Tuning a minibinder against a Roseibium repressor

The target is a Roseibium protein annotated as a transcriptional repressor of sporulation, septation and degradative enzyme, possibly just one domain of it. Its site spans helices, strands and loops, mixing charged and hydrophobic side chains.

Target sequence: MPPNAELRDATSADLDALAALSIEVWLDTYALDGIPDNHARHVLRTYSPQAFAGVLQDPDKRLIVCRTDAGLLGYLQLDLEAKPVQPGSGTVEIETLYVRRHHQGMGVGCKLLEAACRLVRQAGQPKFFLTVYEGNEKAIGFYKAQGLIEEGRWTFDFEGGSAPNLIMTRDLSDAGLKTD

Starting minibinder, 76 residues: MITLEDIIKKIKEAGIKMEVEKDKVEFYHEKRKALIIVREYEDSNGKLRLVIKYQKPNSKYEYLPVEQLLKLIEEA

The predicted pose of the binder on its target:
Amino acid sequence: MPPNAELRDATSADLDALAALSIEVWLDTYALDGIPDNHARHVLRTYSPQAFAGVLQDPDKRLIVCRTDAGLLGYLQLDLEAKPVQPGSGTVEIETLYVRRHHQGMGVGCKLLEAACRLVRQAGQPKFFLTVYEGNEKAIGFYKAQGLIEEGRWTFDFEGGSAPNLIMTRDLSDAGLKTD
Amino acid sequence: MITLEDIIKKIKEAGIKMEVEKDKVEFYHEKRKALIIVREYEDSNGKLRLVIKYQKPNSKYEYLPVEQLLKLIEEA
Repeated sequence: MPPNAELRDATSADLDALAALSIEVWLDTYALDGIPDNHARHVLRTYSPQAFAGVLQDPDKRLIVCRTDAGLLGYLQLDLEAKPVQPGSGTVEIETLYVRRHHQGMGVGCKLLEAACRLVRQAGQPKFFLTVYEGNEKAIGFYKAQGLIEEGRWTFDFEGGSAPNLIMTRDLSDAGLKTD
Repeated sequence: MITLEDIIKKIKEAGIKMEVEKDKVEFYHEKRKALIIVREYEDSNGKLRLVIKYQKPNSKYEYLPVEQLLKLIEEA
């Protein structure tokens, strides 16, 4: 963990930084050969302060930021009432776990995931899931190292195409084995 | 201020099939091929608010303002 890094609930003061960080991480992951117009429109439409304001107002969502005095390093967006992606996946989803490239490998992702586990336990839920693009080997490796297992596949449909995803889960039913 | 009860009444008047639960209503918009979820909740100040979600199949959902929801109900 970077020194002075703190985790806390997001507030309306974080909305611009959340949008900016999300665009940065998305483009760094997918726009490897430049930024085509459809990628530019996608990130500007998808990641806006208004979209994150909606998340803050949603009682089923949790939005946790990791910051220093210098700014936002990463964040976690959790849905406590997600629709199951397959039988047995449950209803708790990590929708987003983003860390800036410059701050990856420093424990920020681990701390955000630990916060997710605490929130899931506090909600009385036995497990959570996420979906991840099957070509995103770095993210898959991180999740496996954090105890998630691959349990299925899910196709993300969008206008003009689809993307094959893995369903990864973590079971938290082992009471007393985890410390925060 | 428009309430969840007001929304349910408008959906019913439009002849749209809906699923009603405590503090929530869901309906499918045939023209847009999307699920719409409207949930009422009490904020930390005790004020009732609406959260409106719009979701195409196998996709993540997005939030809508009430004005957009009302137009979608009329459009159906």

Structures and effects on binding here all come from computation, so they are informed guesses and not measurements. Each candidate is built on and compared with the baseline, the best design so far.

1. How would you characterise the impact of R39Y on the bound state? Result: it is predicted to be destabilised. On strand 3, binder Arg39 rests against target Pro59 and forms a salt bridge with target Asp60. Tyrosine cannot supply that charge, which may be why no reliable pose emerges.

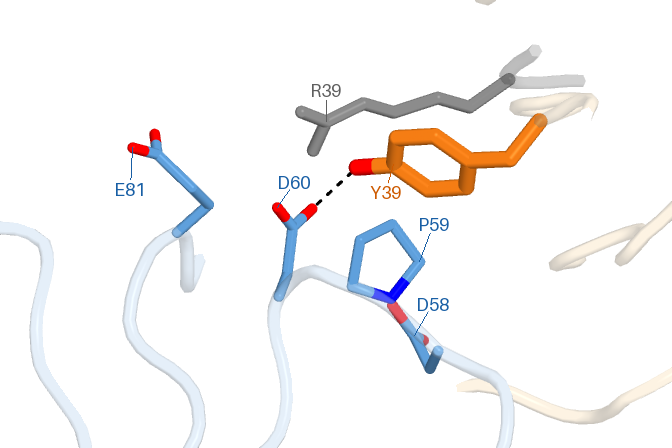
R39Y near target Pro59 and Asp60, with the old side chain gray, the new one orange and target residues blue. Only one of the repeated predictions is pictured each time, with dashes for its possible hydrogen bonds; the description keeps to bonds found in a majority of the models.

2. Would I37V, R39V, R49D and K60S together hurt the binder's grip? Result: yes, weaker binding is predicted. The pose becomes uncertain. The binder gives up the charges that pair Arg39 with target Asp60 and Lys60 with target Glu93, though no single replacement can be blamed.

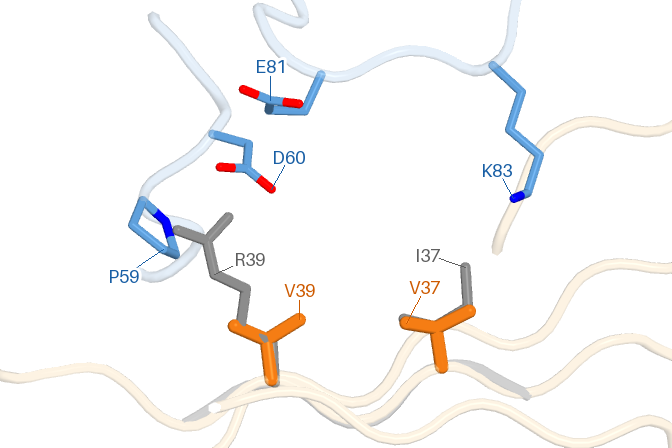
R39V and I37V laid onto the earlier pose, near target Asp60 and Lys83.

3. If you tried K53F, what would you anticipate for binding? Result: a predicted decline. Binder Lys53, on strand 4, bridges target Asp58 and Asp60. A neutral ring probably suits this acidic patch poorly, and no convincing complex forms.

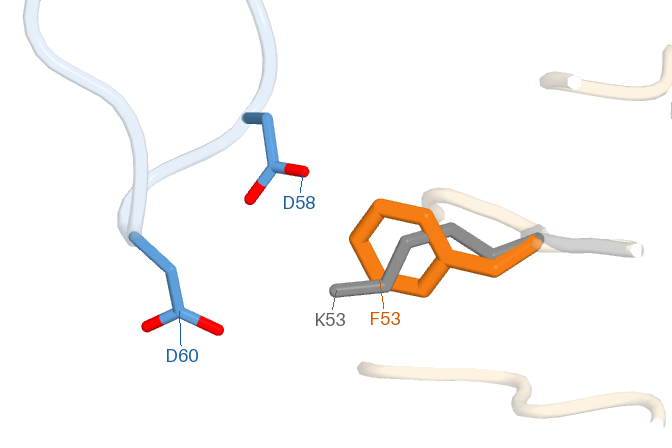
K53F laid onto the earlier pose, near target Asp58 and Asp60.

4. How do R49W, Q55H, N58Y and Y63Q affect the bound state? Result: the modelled complex is destabilised, with no dependable pose. Binder Arg49 and Gln55 have no steady contacts, but its Asn58 lies against target Trp154 and Asp157, and its Tyr63 against target Gly54, Val55 and Asp58. Disturbing either could be responsible.

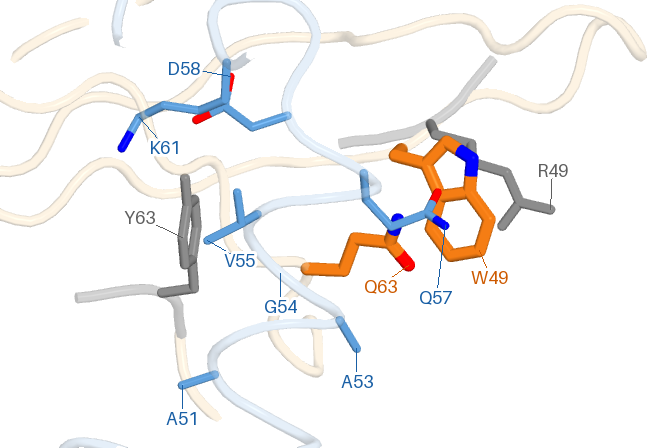
Y63Q and R49W laid onto the earlier pose, near target Gly54, Val55, Gln57 and Asp58.

5. Would R49Y loosen the binder's hold? Result: no, predicted binding holds about steady. On strand 4, the new tyrosine hydrogen-bonds to the backbone of target Gln57, while binder Tyr41 trades that same bond for one to target Asp60. The exchange seems to yield little, and the baseline stays.

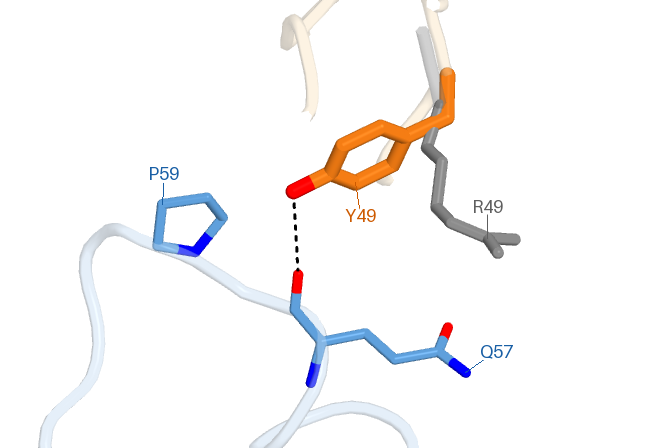
R49Y near target Gln57 and Pro59.

6. What would you expect from R39A? Result: a decline in predicted binding, and an uncertain pose. Alanine is too short to cover target Pro59 and has no charge for target Asp60. With both large and small neutral replacements faring worse, charge probably matters here.

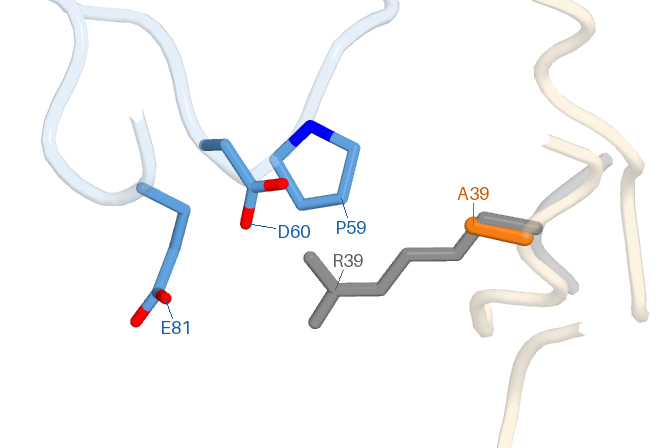
R39A near target Pro59 and Asp60.

7. What does K53R do to the bound state? Result: it is predicted to be stabilised. Arginine keeps the salt bridge to target Asp58 and swaps target Asp60 for Asp79. Its longer reach and broad charged tip seem to outweigh the nearby positive charge of target Lys61. This becomes the baseline.

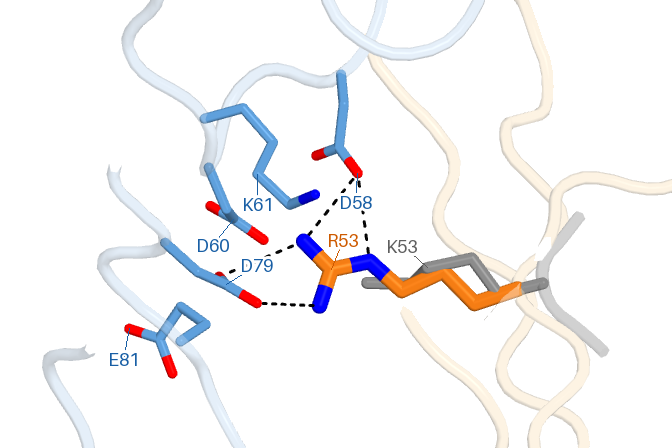
K53R among target Asp58, Asp60, Lys61 and Asp79.

8. Would R53A hurt the grip? Result: yes, predicted binding is far weaker. Alanine can bridge neither target Asp58 nor Asp79, and no trustworthy pose remains. Like phenylalanine, it points to a need for positive charge.

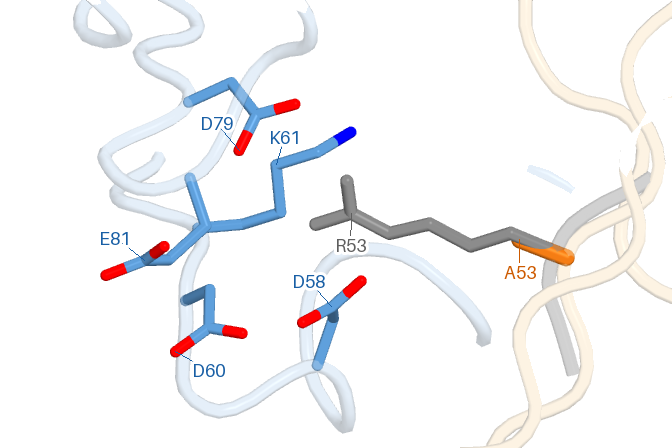
R53A laid onto the earlier pose, near target Asp58 and Asp79.

9. If you combined Y41N, R53K, K60P and K71E, what would you anticipate? Result: a predicted decline, without a settled pose. The binder loses the Tyr41 ring beside target Pro59 and the Lys60 charge beside target Glu93, while position 53 reverts to the less favored lysine. Binder Lys71 has no steady contact to lose. Individual effects cannot be separated.

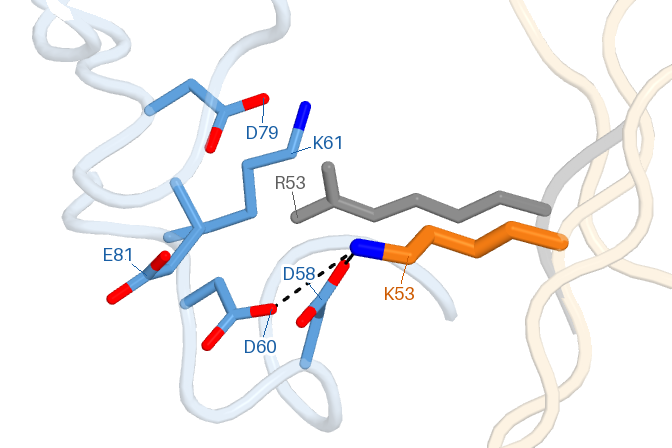
R53K near target Asp58, Asp60 and Asp79.

10. How would you describe the effect of Y61A on the complex? Result: it is destabilised in the prediction. In a binder loop, Tyr61 leans on target Lys61 and hydrogen-bonds to it. Alanine offers neither ring nor hydroxyl, which may explain the unreliable pose.

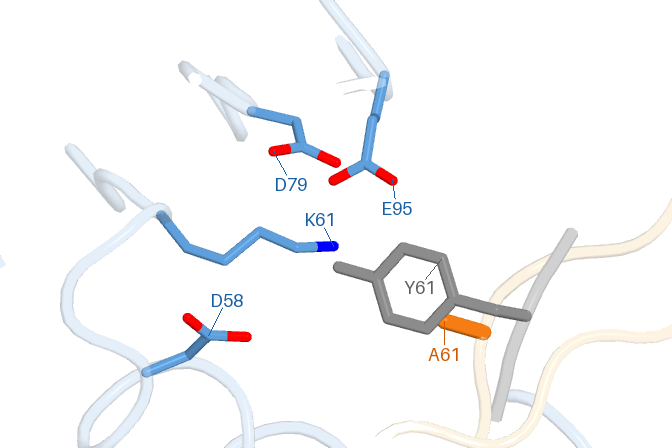
Y61A near target Lys61, Asp79 and Glu95.

11. Would I36V, Y41F, P57G and K60P weaken the grip? Result: no, predicted binding improves greatly. Binder Pro60 nestles against target Phe156, replacing the salt bridge to target Glu93. Binder Phe41 still covers target Pro59 but drops the hydrogen bond to target Gln57; binder Val36 and Gly57 make no steady contact.

Elsewhere, binder Asn58 gains a hydrogen bond to the backbone of target Thr155, while the loop loses those to target Asp157 and Lys61. Nonpolar packing may help, but K60P also appears in the weaker candidate 9, so credit belongs to the set. All four enter the baseline.

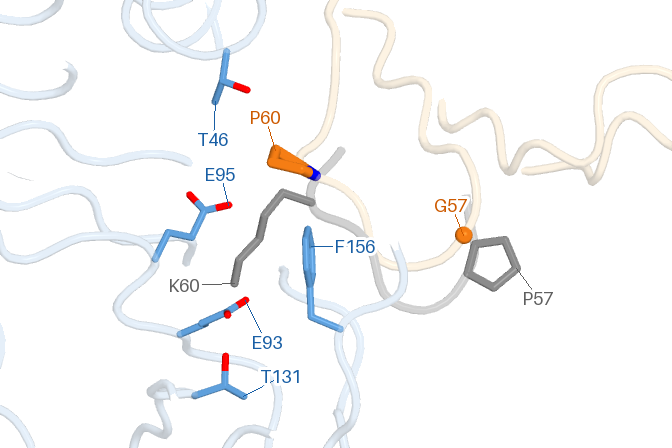
K60P and P57G near target Thr46, Glu93 and Phe156.

12. What would you expect from E26W, R39I, V51K and Y61N? Result: a steep decline in predicted binding. The binder docks differently, with its Trp26 on target Phe156, its Ile39 on target Trp154, its Lys51 pairing with target Asp79, Glu93 and Glu95, and its Asn61 bonding to target Thr131. These apparently cannot make up for the old arrangement, including salt bridges to target Lys83 and Asp60.

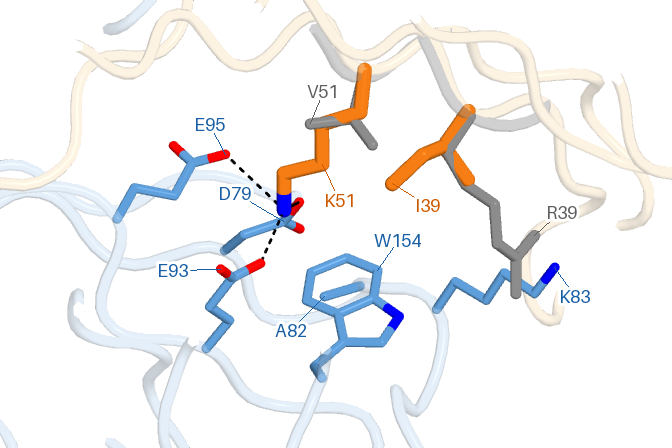
V51K and R39I near target Asp79, Glu93, Glu95 and Trp154, with the old binder laid onto the new pose.

13. How does the bound state respond to L35F, R39K, V51L and N58M? Result: it is predicted to be strongly destabilised, with no credible pose. All four alter existing contacts, respectively with target Lys83, Asp60, Asp58 and Trp154. Even fairly conservative replacements may spoil the fit, though none is isolated here.

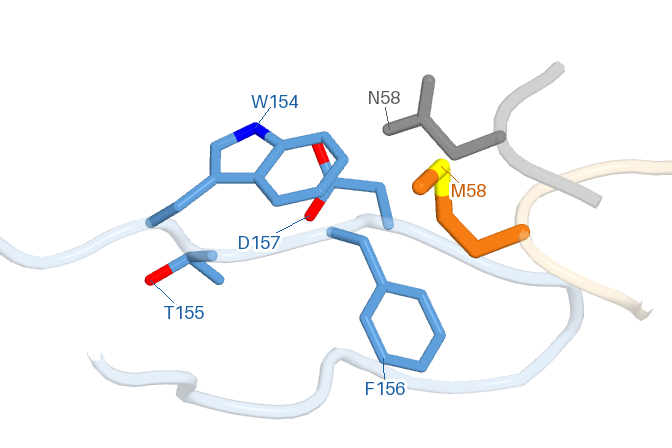
N58M near target Trp154, Thr155 and Asp157.

14. Would R49S hurt the binder's hold? Result: yes, predicted binding weakens sharply. The pose shifts, yet neither arginine nor serine touches the target steadily, so direct contacts do not explain the loss.

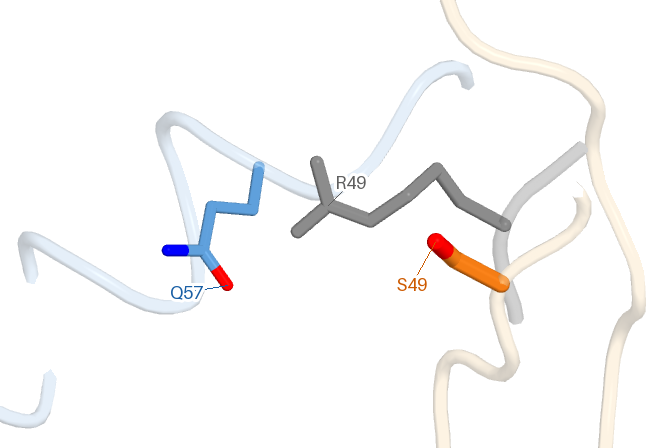
R49S near target Gln57.

15. If you tried Y63W, what would you anticipate? Result: a large predicted decline. On strand 5, binder Tyr63 lies over target Gly54 and Val55 and hydrogen-bonds to target Asp58 and Lys61. Tryptophan is bulkier and lacks the hydroxyl, either of which could account for the uncertain pose.

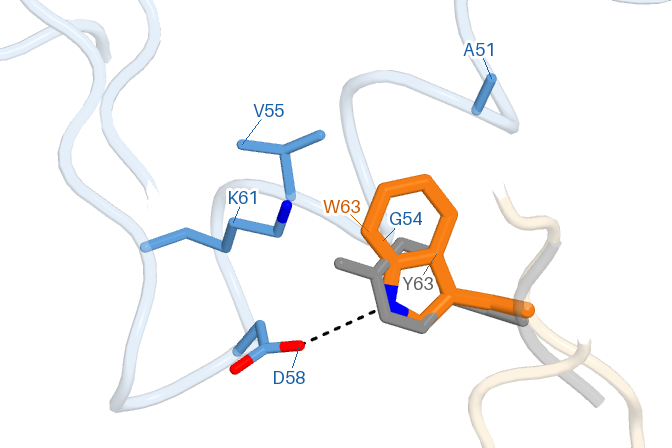
Y63W near target Gly54, Val55, Asp58 and Lys61.

16. What is the impact of Q55R on the bound state? Result: it is predicted to be stabilised. Where glutamine has no steady contact, binder Arg55 just grazes target Trp154, so the benefit may be indirect. Binder Arg53 now packs against target Lys61 and binder Pro60 against target His42, while binder Asn58 regains its backbone bond with target Asp157. This becomes the baseline.

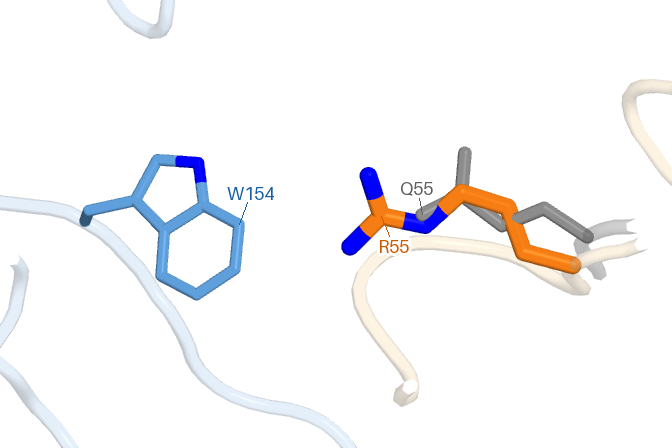
Q55R near target Trp154.

17. Would V51I weaken the grip? Result: yes, weaker binding is predicted. On strand 4, isoleucine keeps valine's contact with target Asp58 and adds target Gln57. The contacts do not explain the decline, though the extra methyl group may crowd the fit.

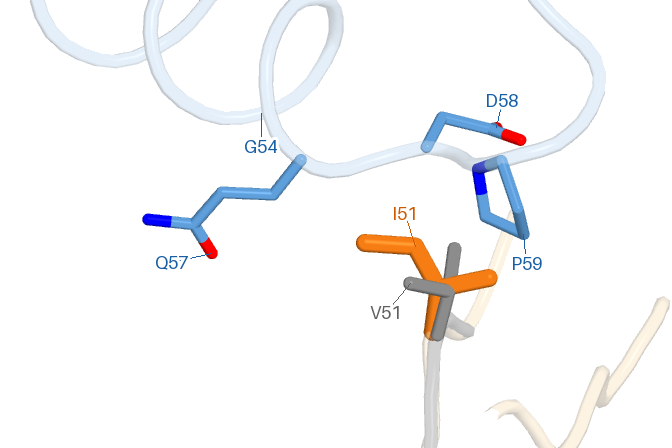
V51I near target Gln57 and Asp58.

The best design is candidate 16, carrying I36V, Y41F, K53R, Q55R, P57G and K60P. It is predicted to bind far better than the start, with a confidently modelled interface.

Final sequence: MITLEDIIKKIKEAGIKMEVEKDKVEFYHEKRKALVIVREFEDSNGKLRLVIRYRKGNSPYEYLPVEQLLKLIEEA

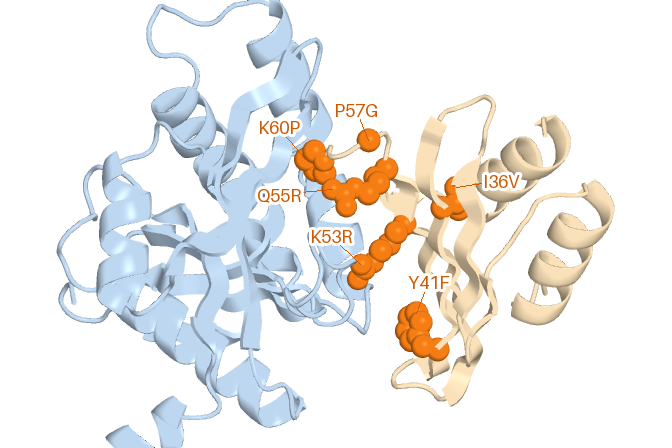
The final complex, with the target pale blue, the binder pale orange and side chains that differ from the start as orange spheres.

What does this target want? The predictions favor positive charge at its acidic patch: binder Arg39 for target Asp60, and arginine over lysine at binder position 53 for target Asp58 and Asp79. They also favor binder Tyr63 over the target's Gly54 and Val55, a compact valine at binder position 51, and arginine over glutamine at 55.

In the best model, binder Phe41 covers target Pro59, binder Pro60 meets target His42, Thr46 and Phe156, and binder Asn58 holds the target strand from Trp154 to Asp157, though none is tested alone. Binder Lys24, Glu26 and Glu62 add salt bridges to target Glu81, Lys83 and Arg45, respectively.

On the binder, the predictions argue against neutral residues at 39 or 53, extra bulk at 51 or 63, alanine at 61 and serine at 49.